# Nanobody design against elongation factor P

Target, elongation factor P: MSVITPNQFKRGAKIELDGEPYAVVEYLHIKCGRGGANVRTKVKSLRTGAVIERTFKSDEKIKQPDFEEKEMQYMYSDGEKFYFMDTQSYEQIEIGTDGVGDNYLFMPENIMVSVQIFNGQPIGIDLPNFVELEVTETDPGLKGDTVSGGSKPATVSTGGTVNVPLFINIGDVLKIDTREQIYMERVRTAR

Starting nanobody, numbered sequentially along the chain: QVQLQESGGGLVQPGGSLRLSCAASGFTISTSNMGWFRQAPGKEREFVAASFGKAGYTNYADSVKGRFTISTDNAKNTVYLQMNSLNSGDTAVYYCAAVLSDSGADGGRILEPYWGQGTQVTVSS

Predicted complex (target, then binder):
């Protein structure tokens, strides 16, 4: 059984609380006036995405989960399950909609993803930081000089929606940040 | 019980064509993920093509795109690999594989493939 102390925390460290896996997303060392030290920590559930706050003593021993990540290729979805294939070992993994979550909205076919496995069970996936997706629906924007910061929603080929500048047209290919689900830039114009 | 039998391998000249067949028994291919794989001497087994049952979606390794076509005949419970424009790099033992999917299962699952015995394809001048 592997353990970690809050003295060893870094962003992304994995801990197990009450039999569930979490990742450390924020931590702050707090000195107490009597010489004790605590670490105020925000952790995100790797199963549900829920963020909770917990304060630990700086020398508290905390279990680390049996957690691994595997790079796999997204092959296809049948409407109920999503299928991933390890292109080297040849295992396939199926994950239901709960495990994929809203990632499917920005998940093109054949993309390489990180499959998250806890105690031998696939529980979720992480997308690459950026994806390139074509706009399939958006309102025509006002041409010419629009107010700075003007934006409109655009739907991309995978079904997700992002706010984009008014000059974006159907058929444009966008670079999208998958963590914040935001438009970064246009990489190719429709023509 | 699950069984896969490949056939259709053989000797072919560069530029030629060959169609491999894989007859399945013990499960229904229309709801399974069927695939073709190959292994050349001294190399690791590699992915060639896959057909994903219910949707009919297909995927191919980059090295065979445009030259190979996977297809299925659900009435015969058989999957095919049509191989065109063959070259010496295609010489290998070709394996049929099946990954059975249980549509009633919840949560994530790791699915191990079932394998056929393989059929030899040799491309030589």
């Amino acid at each position: 059984m592997s353990v970690i102390t809050p003295n060893q925390f870094k962003r992304g460290a994995k801990i197990e609380l009450d039999g569930e896996p979490y990742a450390v997303v924020e931590y702050l060392h707090i000195k107490c006036g009597r010489g004790g030290a605590n670490v105020r920590t925000k952790v995100k559930s790797l199963r549900t995405g829920a963020v909770i706050e917990r304060t630990f003593k700086s020398d508290e021993k905390i279990k680390q989960p049996d957690f691994e990540e595997k790079e796999m290729q997204y092959m296809y979805s049948d409407g109920e399950k999503f299928y991933f294939m390890d292109t080297q070992s040849y295992e396939q993994i199926e994950i239901g909609t709960d495990g994929v979550g809203d990632n499917y909205l920005f998940m093109p076919e054949n993309i390489m993803v990180s499959v998250q496995i806890f105690n031998g069970q696939p529980i979720g996936i992480d997308l690459p930081n950026f994806v390139e997706l074509e706009v399939t629906e958006t309102d025509p924007g006002l041409k010419g000089d629009t107010v700075s910061g003007g934006s409109k929603p655009a739907t991309v080929s995978t079904g997700g929606t992002v706010n984009v500048p008014l000059f974006i047209n159907i058929g444009d290919v966008l670079k999208i940040d998958t963590r914040e689900q935001i438009y970064m830039e246009r990489v190719r114009t429709a023509r | 019980q699950v069984q896969l039998q490949e056939s259709g391998g053989g000797l072919v000249q560069p530029g030629g064509s060959l169609r491999l067949s894989c007859a399945a028994s013990g499960f229904t291919i229309s709801t399974s993920n069927m695939g073709w794989f190959r292994q050349a001497p001294g190399k690791e087994r590699e992915f060639v093509a896959a057909s994903f049952g219910k949707a009919g979606y297909t995927n191919y390794a980059d090295s065979v795109k445009g030259r190979f076509t996977i297809s299925t005949d659900n009435a015969k419970n058989t999957v095919y690999l049509q191989m065109n424009s063959l070259n010496s790099g295609d010489t290998a033992v070709y394996y049929c594989a099946a990954v059975l999917s249980d549509s009633g299962a919840d949560g994530g699952r790791i699915l191990e493939p079932y394998w056929g015995q393989g059929t030899q394809v040799t491309v030589s001048s």

All structures were computed rather than measured, as was every verdict on whether an edit strengthened, weakened or maintained binding.

## Variant 1

With histidine in place of Tyr57 (CDR2) and lysine in place of Ala105 (CDR3), predicted affinity was essentially unchanged. His57 preserved the tyrosine's hydrogen bond to target Glu109 and packing against target Tyr76, but lost target Met75. Lys105, like the alanine, only grazed target Lys81. The starting design remained the reference.

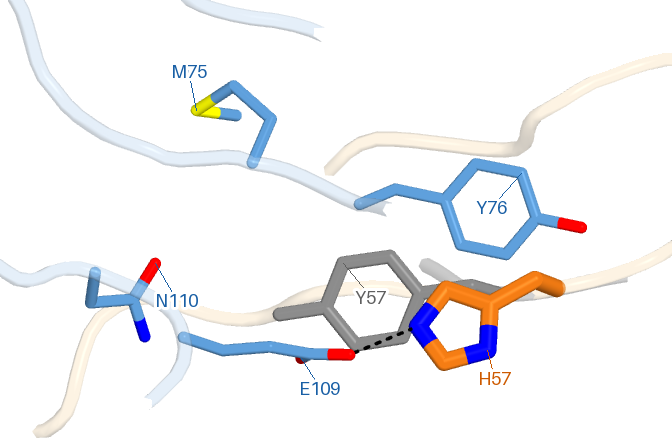
Histidine in place of Tyr57 near target Met75, Tyr76 and Glu109, with the old side chain gray, the new one orange and target residues blue. Each close-up shows one of several predicted models, with close polar atoms joined by dashes; the text follows the consensus of the predictions, so the two can differ.

## Variant 2

Arginine in place of Tyr57 also left predicted affinity about level, and was not retained. The tyrosine's packing and hydrogen bond gave way to a salt bridge with target Glu109. Charge pairing may have roughly compensated for the lost aromatic surface.

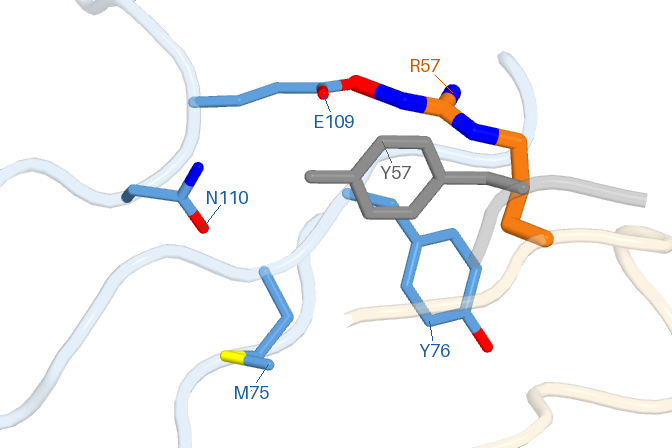
Arginine in place of Tyr57, with target Met75, Tyr76 and Glu109.

## Variant 3

Histidine in place of Lys54 (CDR2) decreased predicted affinity, and the reference stood. The lysine had only brushed target Tyr76, and the variant could not be positioned reliably, so the contacts offered no explanation.

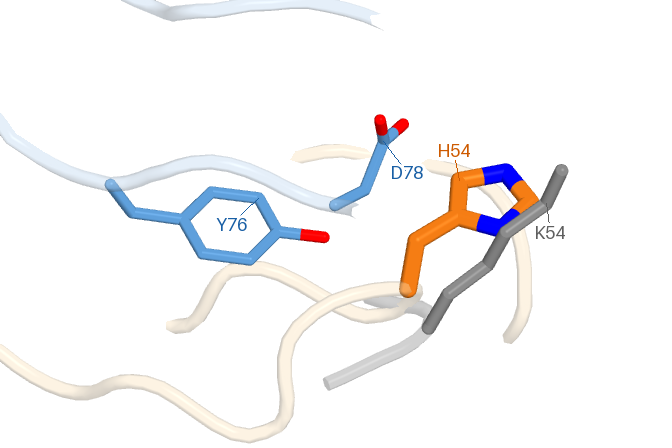
Histidine in place of Lys54, overlaid on the reference pose beside target Tyr76 and Asp78.

## Variant 4

This variant had methionine in place of Asn33 (CDR1) and arginine in place of Ser103 (CDR3). Predicted affinity decreased sharply, and both edits were dropped. Asn33 had lain at the edge of target Tyr83 and Gln92, while Ser103 had no stable partner. Without a dependable model of the complex, the cause remained unclear.

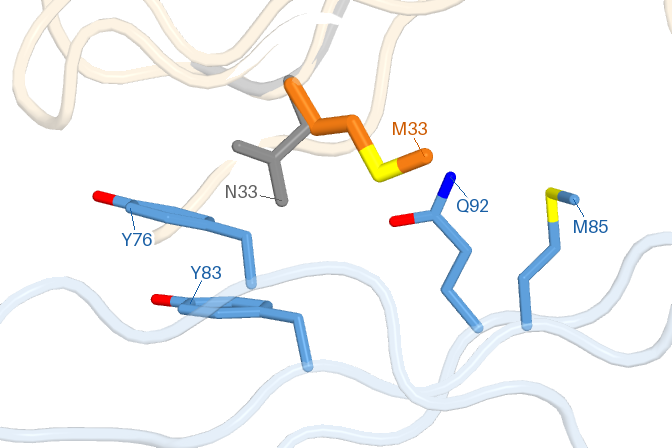
Methionine in place of Asn33, overlaid on the reference pose near target Tyr76, Tyr83, Met85 and Gln92.

## Variant 5

Lysine in place of Tyr57 and histidine in place of Ile110 (CDR3) produced a large decrease in predicted affinity, so neither was kept. No convincing binding arrangement emerged. Ile110 had packed against target Glu91, Ile93 and Pro122, a patch that may suit an aliphatic chain better than a polar ring. Position 57 had tolerated arginine, making His110 the likelier cause, though it was not tested alone.

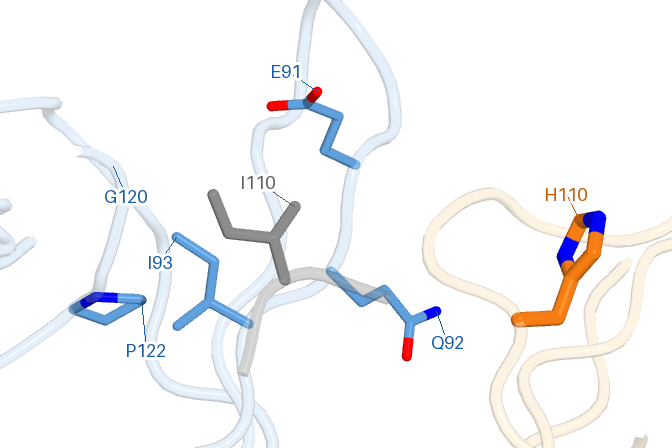
Histidine in place of Ile110, overlaid on the reference pose near target Glu91, Ile93 and Pro122.

## Variant 6

With arginine in place of Tyr57 and leucine in place of Asn59, both in CDR2, predicted affinity increased. This variant became the reference. Arg57 packed against target Glu109 and formed a salt bridge with it. Leu59 made only glancing contacts, giving up the asparagine's packing on target Met75 and hydrogen bond to target Asn110. Elsewhere, binder Asn33 gained a hydrogen bond to target Tyr76 and packing against target Gln92. Since arginine alone had been neutral, the leucine or the combination probably helped, perhaps indirectly.

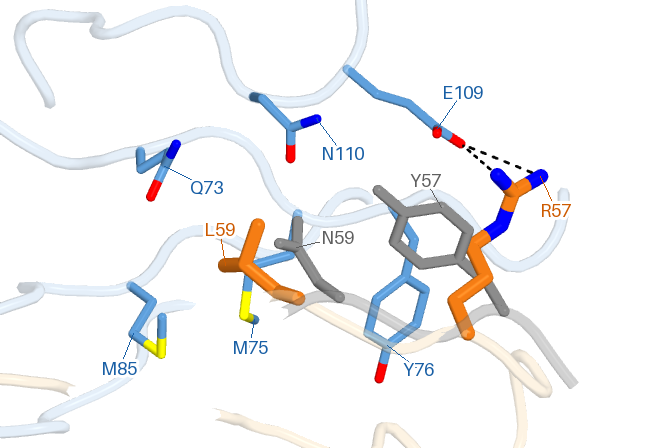
Arginine in place of Tyr57 and leucine in place of Asn59, with target Met75, Met85, Glu109 and Asn110.

## Variant 7

Predicted affinity held steady with aspartate in place of Asn33 and proline in place of Gly107 (CDR3), and the reference stayed. Asp33 kept the hydrogen bond to target Tyr76 but lost those to target Gln92 and Tyr90. Pro107 remained as peripheral as the glycine. A backbone hydrogen bond with target Glu94 moved from binder Arg109 to binder Gly108, suggesting a small adjustment of the loop.

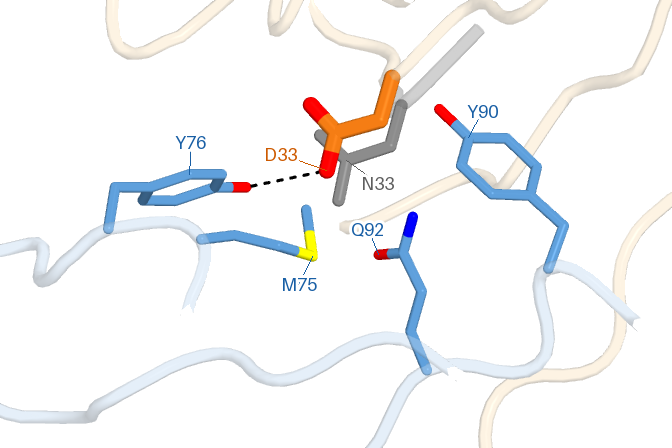
Aspartate in place of Asn33, with target Tyr76, Tyr90 and Gln92.

## Variant 8

Threonine in place of Asn33 was combined with alanine in place of Gly107, leucine in place of Gly108 and glutamine in place of Arg109. Predicted affinity decreased steeply, and the set was discarded. The pose was uncertain. The edits put at risk Asn33's hydrogen bonds, the flexibility of the CDR3 glycines and Arg109's salt bridge with target Glu94, but their effects could not be separated.

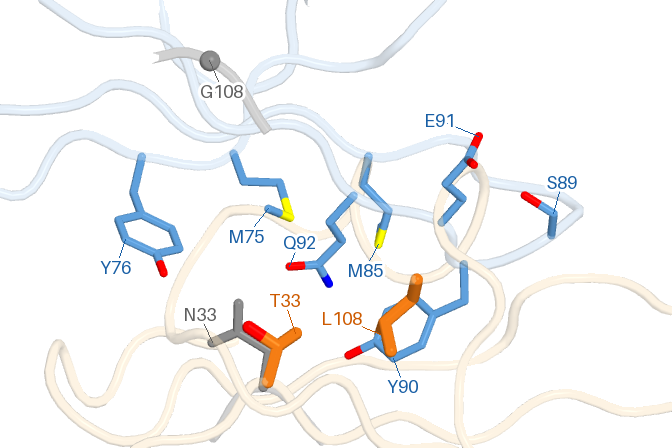
Threonine in place of Asn33 and leucine in place of Gly108, overlaid on the reference pose with target Tyr76, Tyr90 and Gln92.

## Variant 9

Tyrosine in place of Val99 (CDR3) greatly increased predicted affinity, giving a new reference. The valine had packed against target Tyr90 and Gln92. The tyrosine kept the Gln92 contact and hydrogen-bonded to the Tyr90 backbone, while binder residues 33 to 35 lost their hydrogen bonds to Tyr90. Binder Phe47, Lys54 and Leu59 gained packing against target Tyr90, Tyr76 and Met85, respectively. A long, rigid side chain with a polar tip apparently seated the whole binder better.

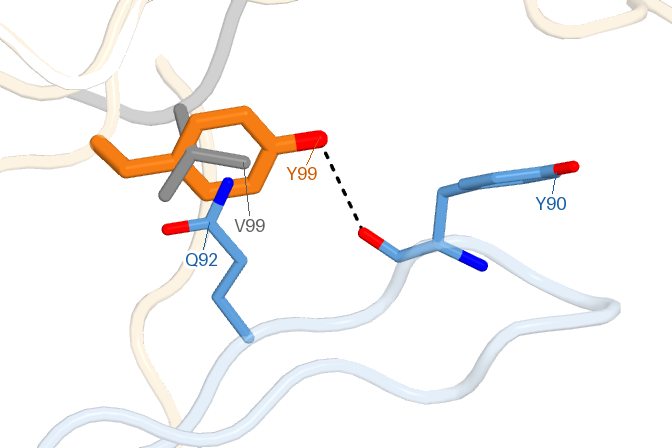
Tyrosine in place of Val99, with target Tyr90 and Gln92.

## Variant 10

Predicted affinity decreased with threonine in place of Arg109, so the arginine stayed. Thr109 maintained the backbone hydrogen bond with target Glu94 but, being uncharged, could not replace the salt bridge. Binder Ser101 also lost its hold on target Tyr83. A positive charge near Glu94 therefore seemed useful.

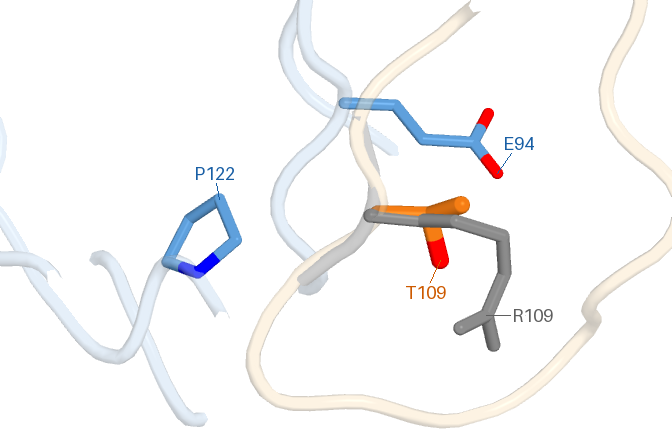
Threonine in place of Arg109, with target Glu94 and Pro122.

## Variant 11

Isoleucine in place of Tyr99 caused a large decrease in predicted affinity and was rejected. It still packed against target Gln92, but had no hydroxyl to offer the target Tyr90 backbone. The packing that binder Lys54 and Leu59 had gained alongside the tyrosine also disappeared. As with valine, a branched hydrophobic chain appeared insufficient here.

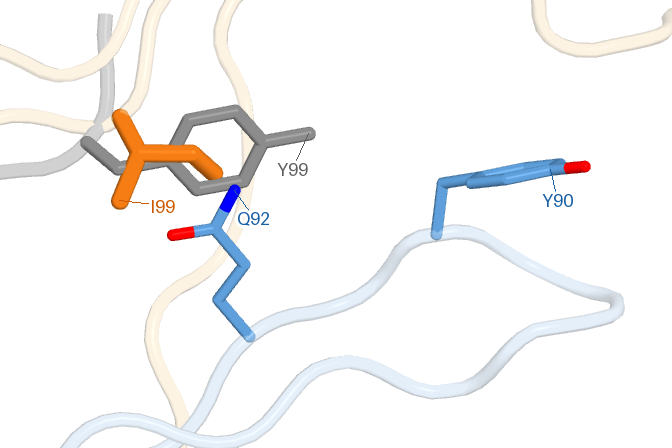
Isoleucine in place of Tyr99, with target Tyr90 and Gln92.

## Variant 12

This variant carried serine in place of Phe52 and glycine in place of Ala55 in CDR2, with arginine in place of Tyr99 and alanine in place of Gly104 in CDR3. Predicted affinity decreased greatly, leaving the reference unchanged. No reliable complex was obtained. Phe52 had packed against target Met75, Tyr76 and Met85, and Ala55 against Tyr76, whereas Gly104 had no consistent contact. Shrinking the CDR2 side chains and removing Tyr99 could each have contributed.

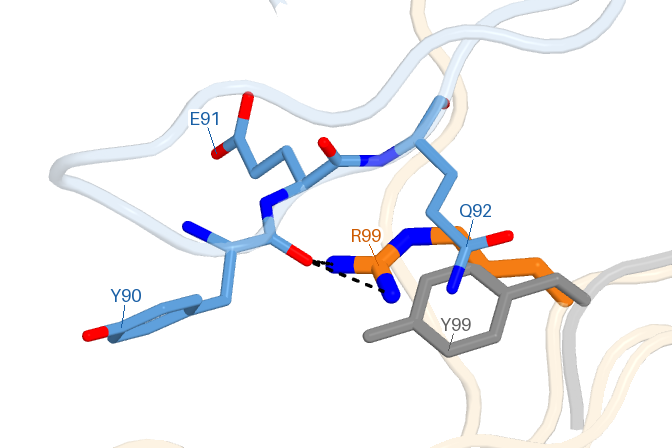
Arginine in place of Tyr99, with target Tyr90, Glu91 and Gln92.

## Variant 13

Aspartate in place of Asn33, now tested alone, decreased predicted affinity and was not kept. It preserved the packing and hydrogen bond with target Tyr76 but lost the bond to target Gln92, perhaps because a carboxylate cannot donate hydrogen bonds as an amide does. The same edit had been tolerated alongside Pro107 and Val99, so its cost seemed to depend on context.

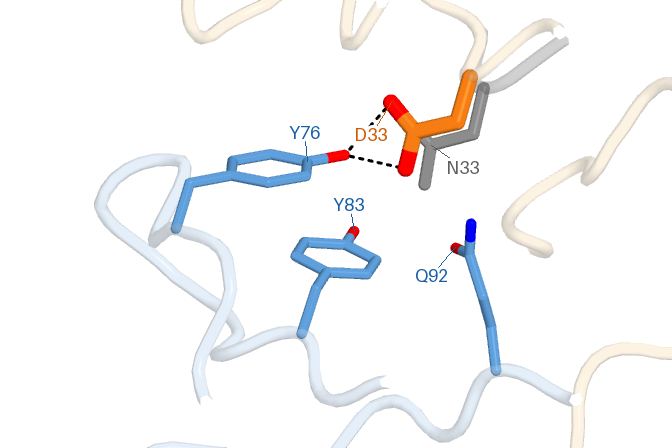
Aspartate in place of Asn33, with target Tyr76, Tyr83 and Gln92.

## Variant 14

With tyrosine in place of Asn33, predicted affinity decreased markedly, and the asparagine was retained. The ring packed against target Met85 and Gln92 but sacrificed the hydrogen bonds to target Tyr76 and Gln92. Binder Lys54 also lost its packing on Tyr76. Added bulk appeared a poor substitute for compact polar contacts.

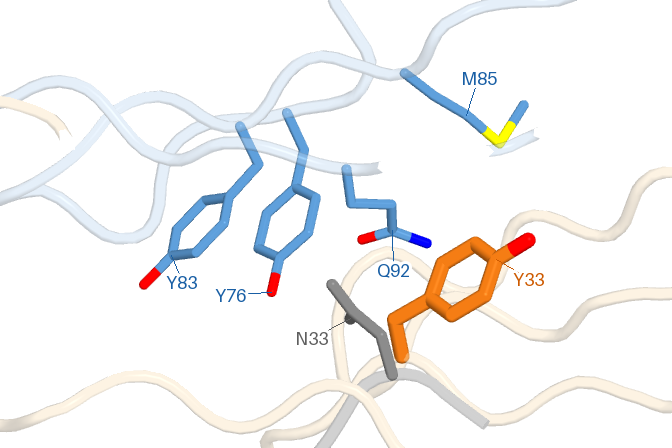
Tyrosine in place of Asn33, with target Tyr76, Met85 and Gln92.

## Variant 15

Proline in place of Ala55 accompanied aspartate in place of Ser101, serine in place of Gly104 and leucine in place of Ile110. Together they decreased predicted affinity, and none was adopted. Pro55 lost the packing on target Tyr76. Asp101 exchanged hydrogen bonds to target Tyr83 and Glu94 for a salt bridge with target Lys81, but brought a negative charge close to Glu94. Leu110 kept target Glu91 and traded target Pro122 for Ile93, while Ser104 found no partner. Lost packing and charge repulsion may have outweighed the new contacts.

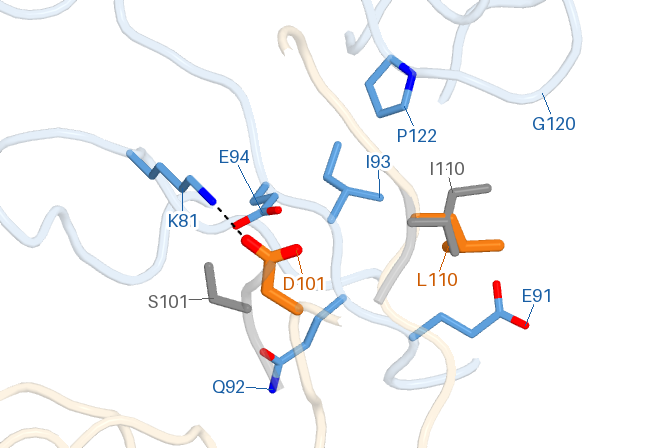
Leucine in place of Ile110 and aspartate in place of Ser101, with target Lys81, Glu91, Ile93, Glu94 and Pro122.

## Variant 16

Here CDR2 had methionine in place of Phe52 and asparagine in place of Leu59, while CDR3 had arginine in place of Leu111 and lysine in place of Glu112. Predicted affinity increased, and the variant became the reference.

The binder shifted on the target. Met52 kept target Tyr76, left Met75 and Met85, and reached Ser77, Asp78 and Tyr83. The restored Asn59 traded packing on target Met85 for hydrogen bonds to target Asn110 and the Met75 backbone. Arg111 retained the leucine's backbone hydrogen bond with target Gln92, adding a hydrogen bond to target Tyr83 and a salt bridge with target Glu94. Lys112 packed against target Glu91, where the glutamate had made no lasting contact. Binder framework residues Phe37 and Arg45 gained contacts with target Met85 and Tyr90, respectively. Positive charges plausibly suited this acidic strand, although no edit could be credited individually.

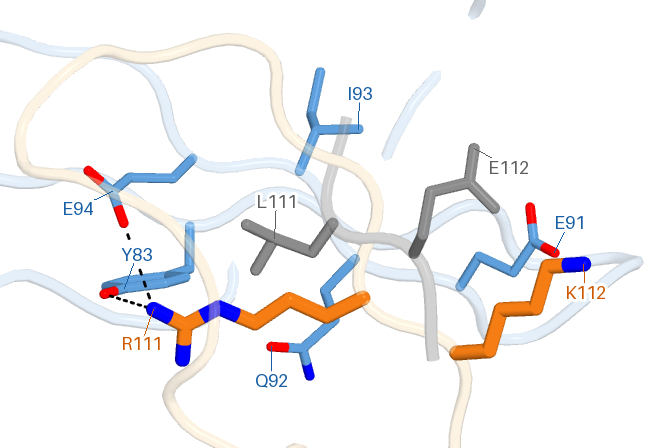
Arginine in place of Leu111 and lysine in place of Glu112, with target Tyr83, Glu91, Gln92 and Glu94.

## Variant 17

Tyrosine in place of Gly104 and leucine in place of Gly107 made little difference to predicted affinity, and the reference was kept. Neither larger side chain engaged the target steadily, and Gly107 had only skimmed target Glu94 and Gln121. Both positions probably lay outside the main interface.

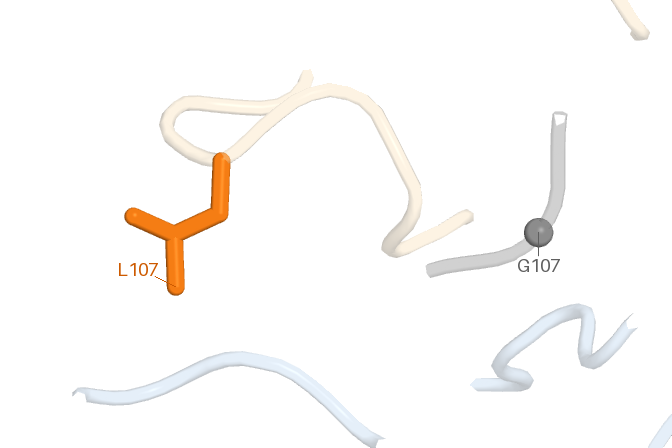
Leucine in place of Gly107, with the reference binder overlaid on the new pose and no target residue near enough to draw.

## Variant 18

With phenylalanine in place of Met52 and serine in place of Arg109, predicted affinity decreased, and both edits were set aside. Phe52 packed only against target Tyr76, losing Ser77, Asp78 and Tyr83, and binder Arg111 also lost its packing on Tyr83. Position 109 was marginal before and after. The contacts thus suggested that flexible methionine fitted the shifted pose better, though the lost charge may also have mattered.

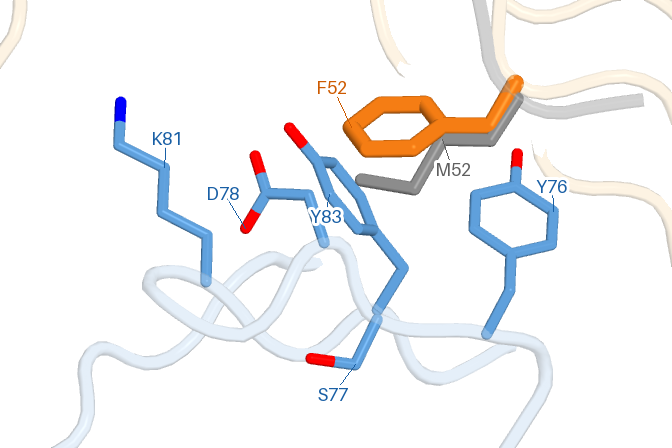
Phenylalanine in place of Met52, with target Tyr76, Ser77, Asp78 and Tyr83.

## The best design and what the target favors

Variant 16 was the best overall, with a confidently modelled interface and much higher predicted affinity than the start. It differed from the starting design at Met52, Arg57, Tyr99, Arg111 and Lys112.

Final sequence: QVQLQESGGGLVQPGGSLRLSCAASGFTISTSNMGWFRQAPGKEREFVAASMGKAGRTNYADSVKGRFTISTDNAKNTVYLQMNSLNSGDTAVYYCAAYLSDSGADGGRIRKPYWGQGTQVTVSS

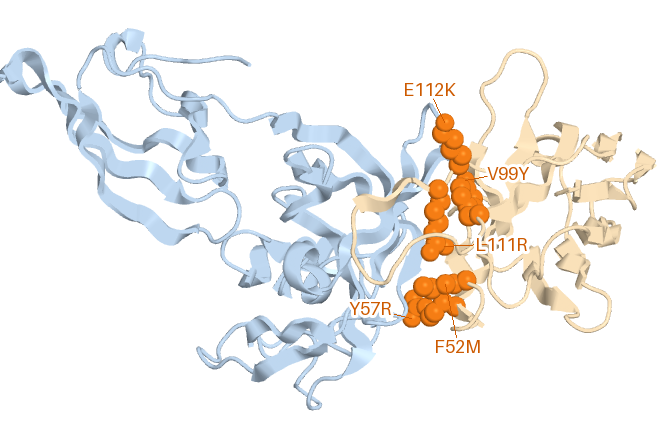
The final complex, with the target pale blue, the binder pale orange and side chains that differ from the start as orange spheres.

The predictions favored a binder that gripped the target's strand edge from Tyr90 to Glu94. Tyrosine at binder position 99 had the clearest support, packing against target Gln92 and hydrogen-bonding to the Tyr90 backbone. Binder Phe37, Arg45, Pro113 and Trp115 surrounded Tyr90, while the backbones of binder residues 108 and 111 paired with the strand. Positive charge was favored near target Glu91 and Glu94, supplied first by binder Arg109 and later by Arg111 and Lys112, with aliphatic Ile110 packing alongside.

Around target Met75 and Tyr76, the predictions favored a small neutral amide at binder position 33 and, in the final pose, a flexible hydrophobic chain at 52 and a hydrogen-bonding asparagine at 59. Position 57 tolerated several side chains, and enlarging 104 and 107 brought no benefit. The models argued against branched aliphatic residues at 99, bulk or negative charge at 33, and removing the positive charge paired with target Glu94. Less certainly, because other edits accompanied them, they disfavored aspartate at 101, histidine at 110 and loss of CDR2 packing on target Tyr76.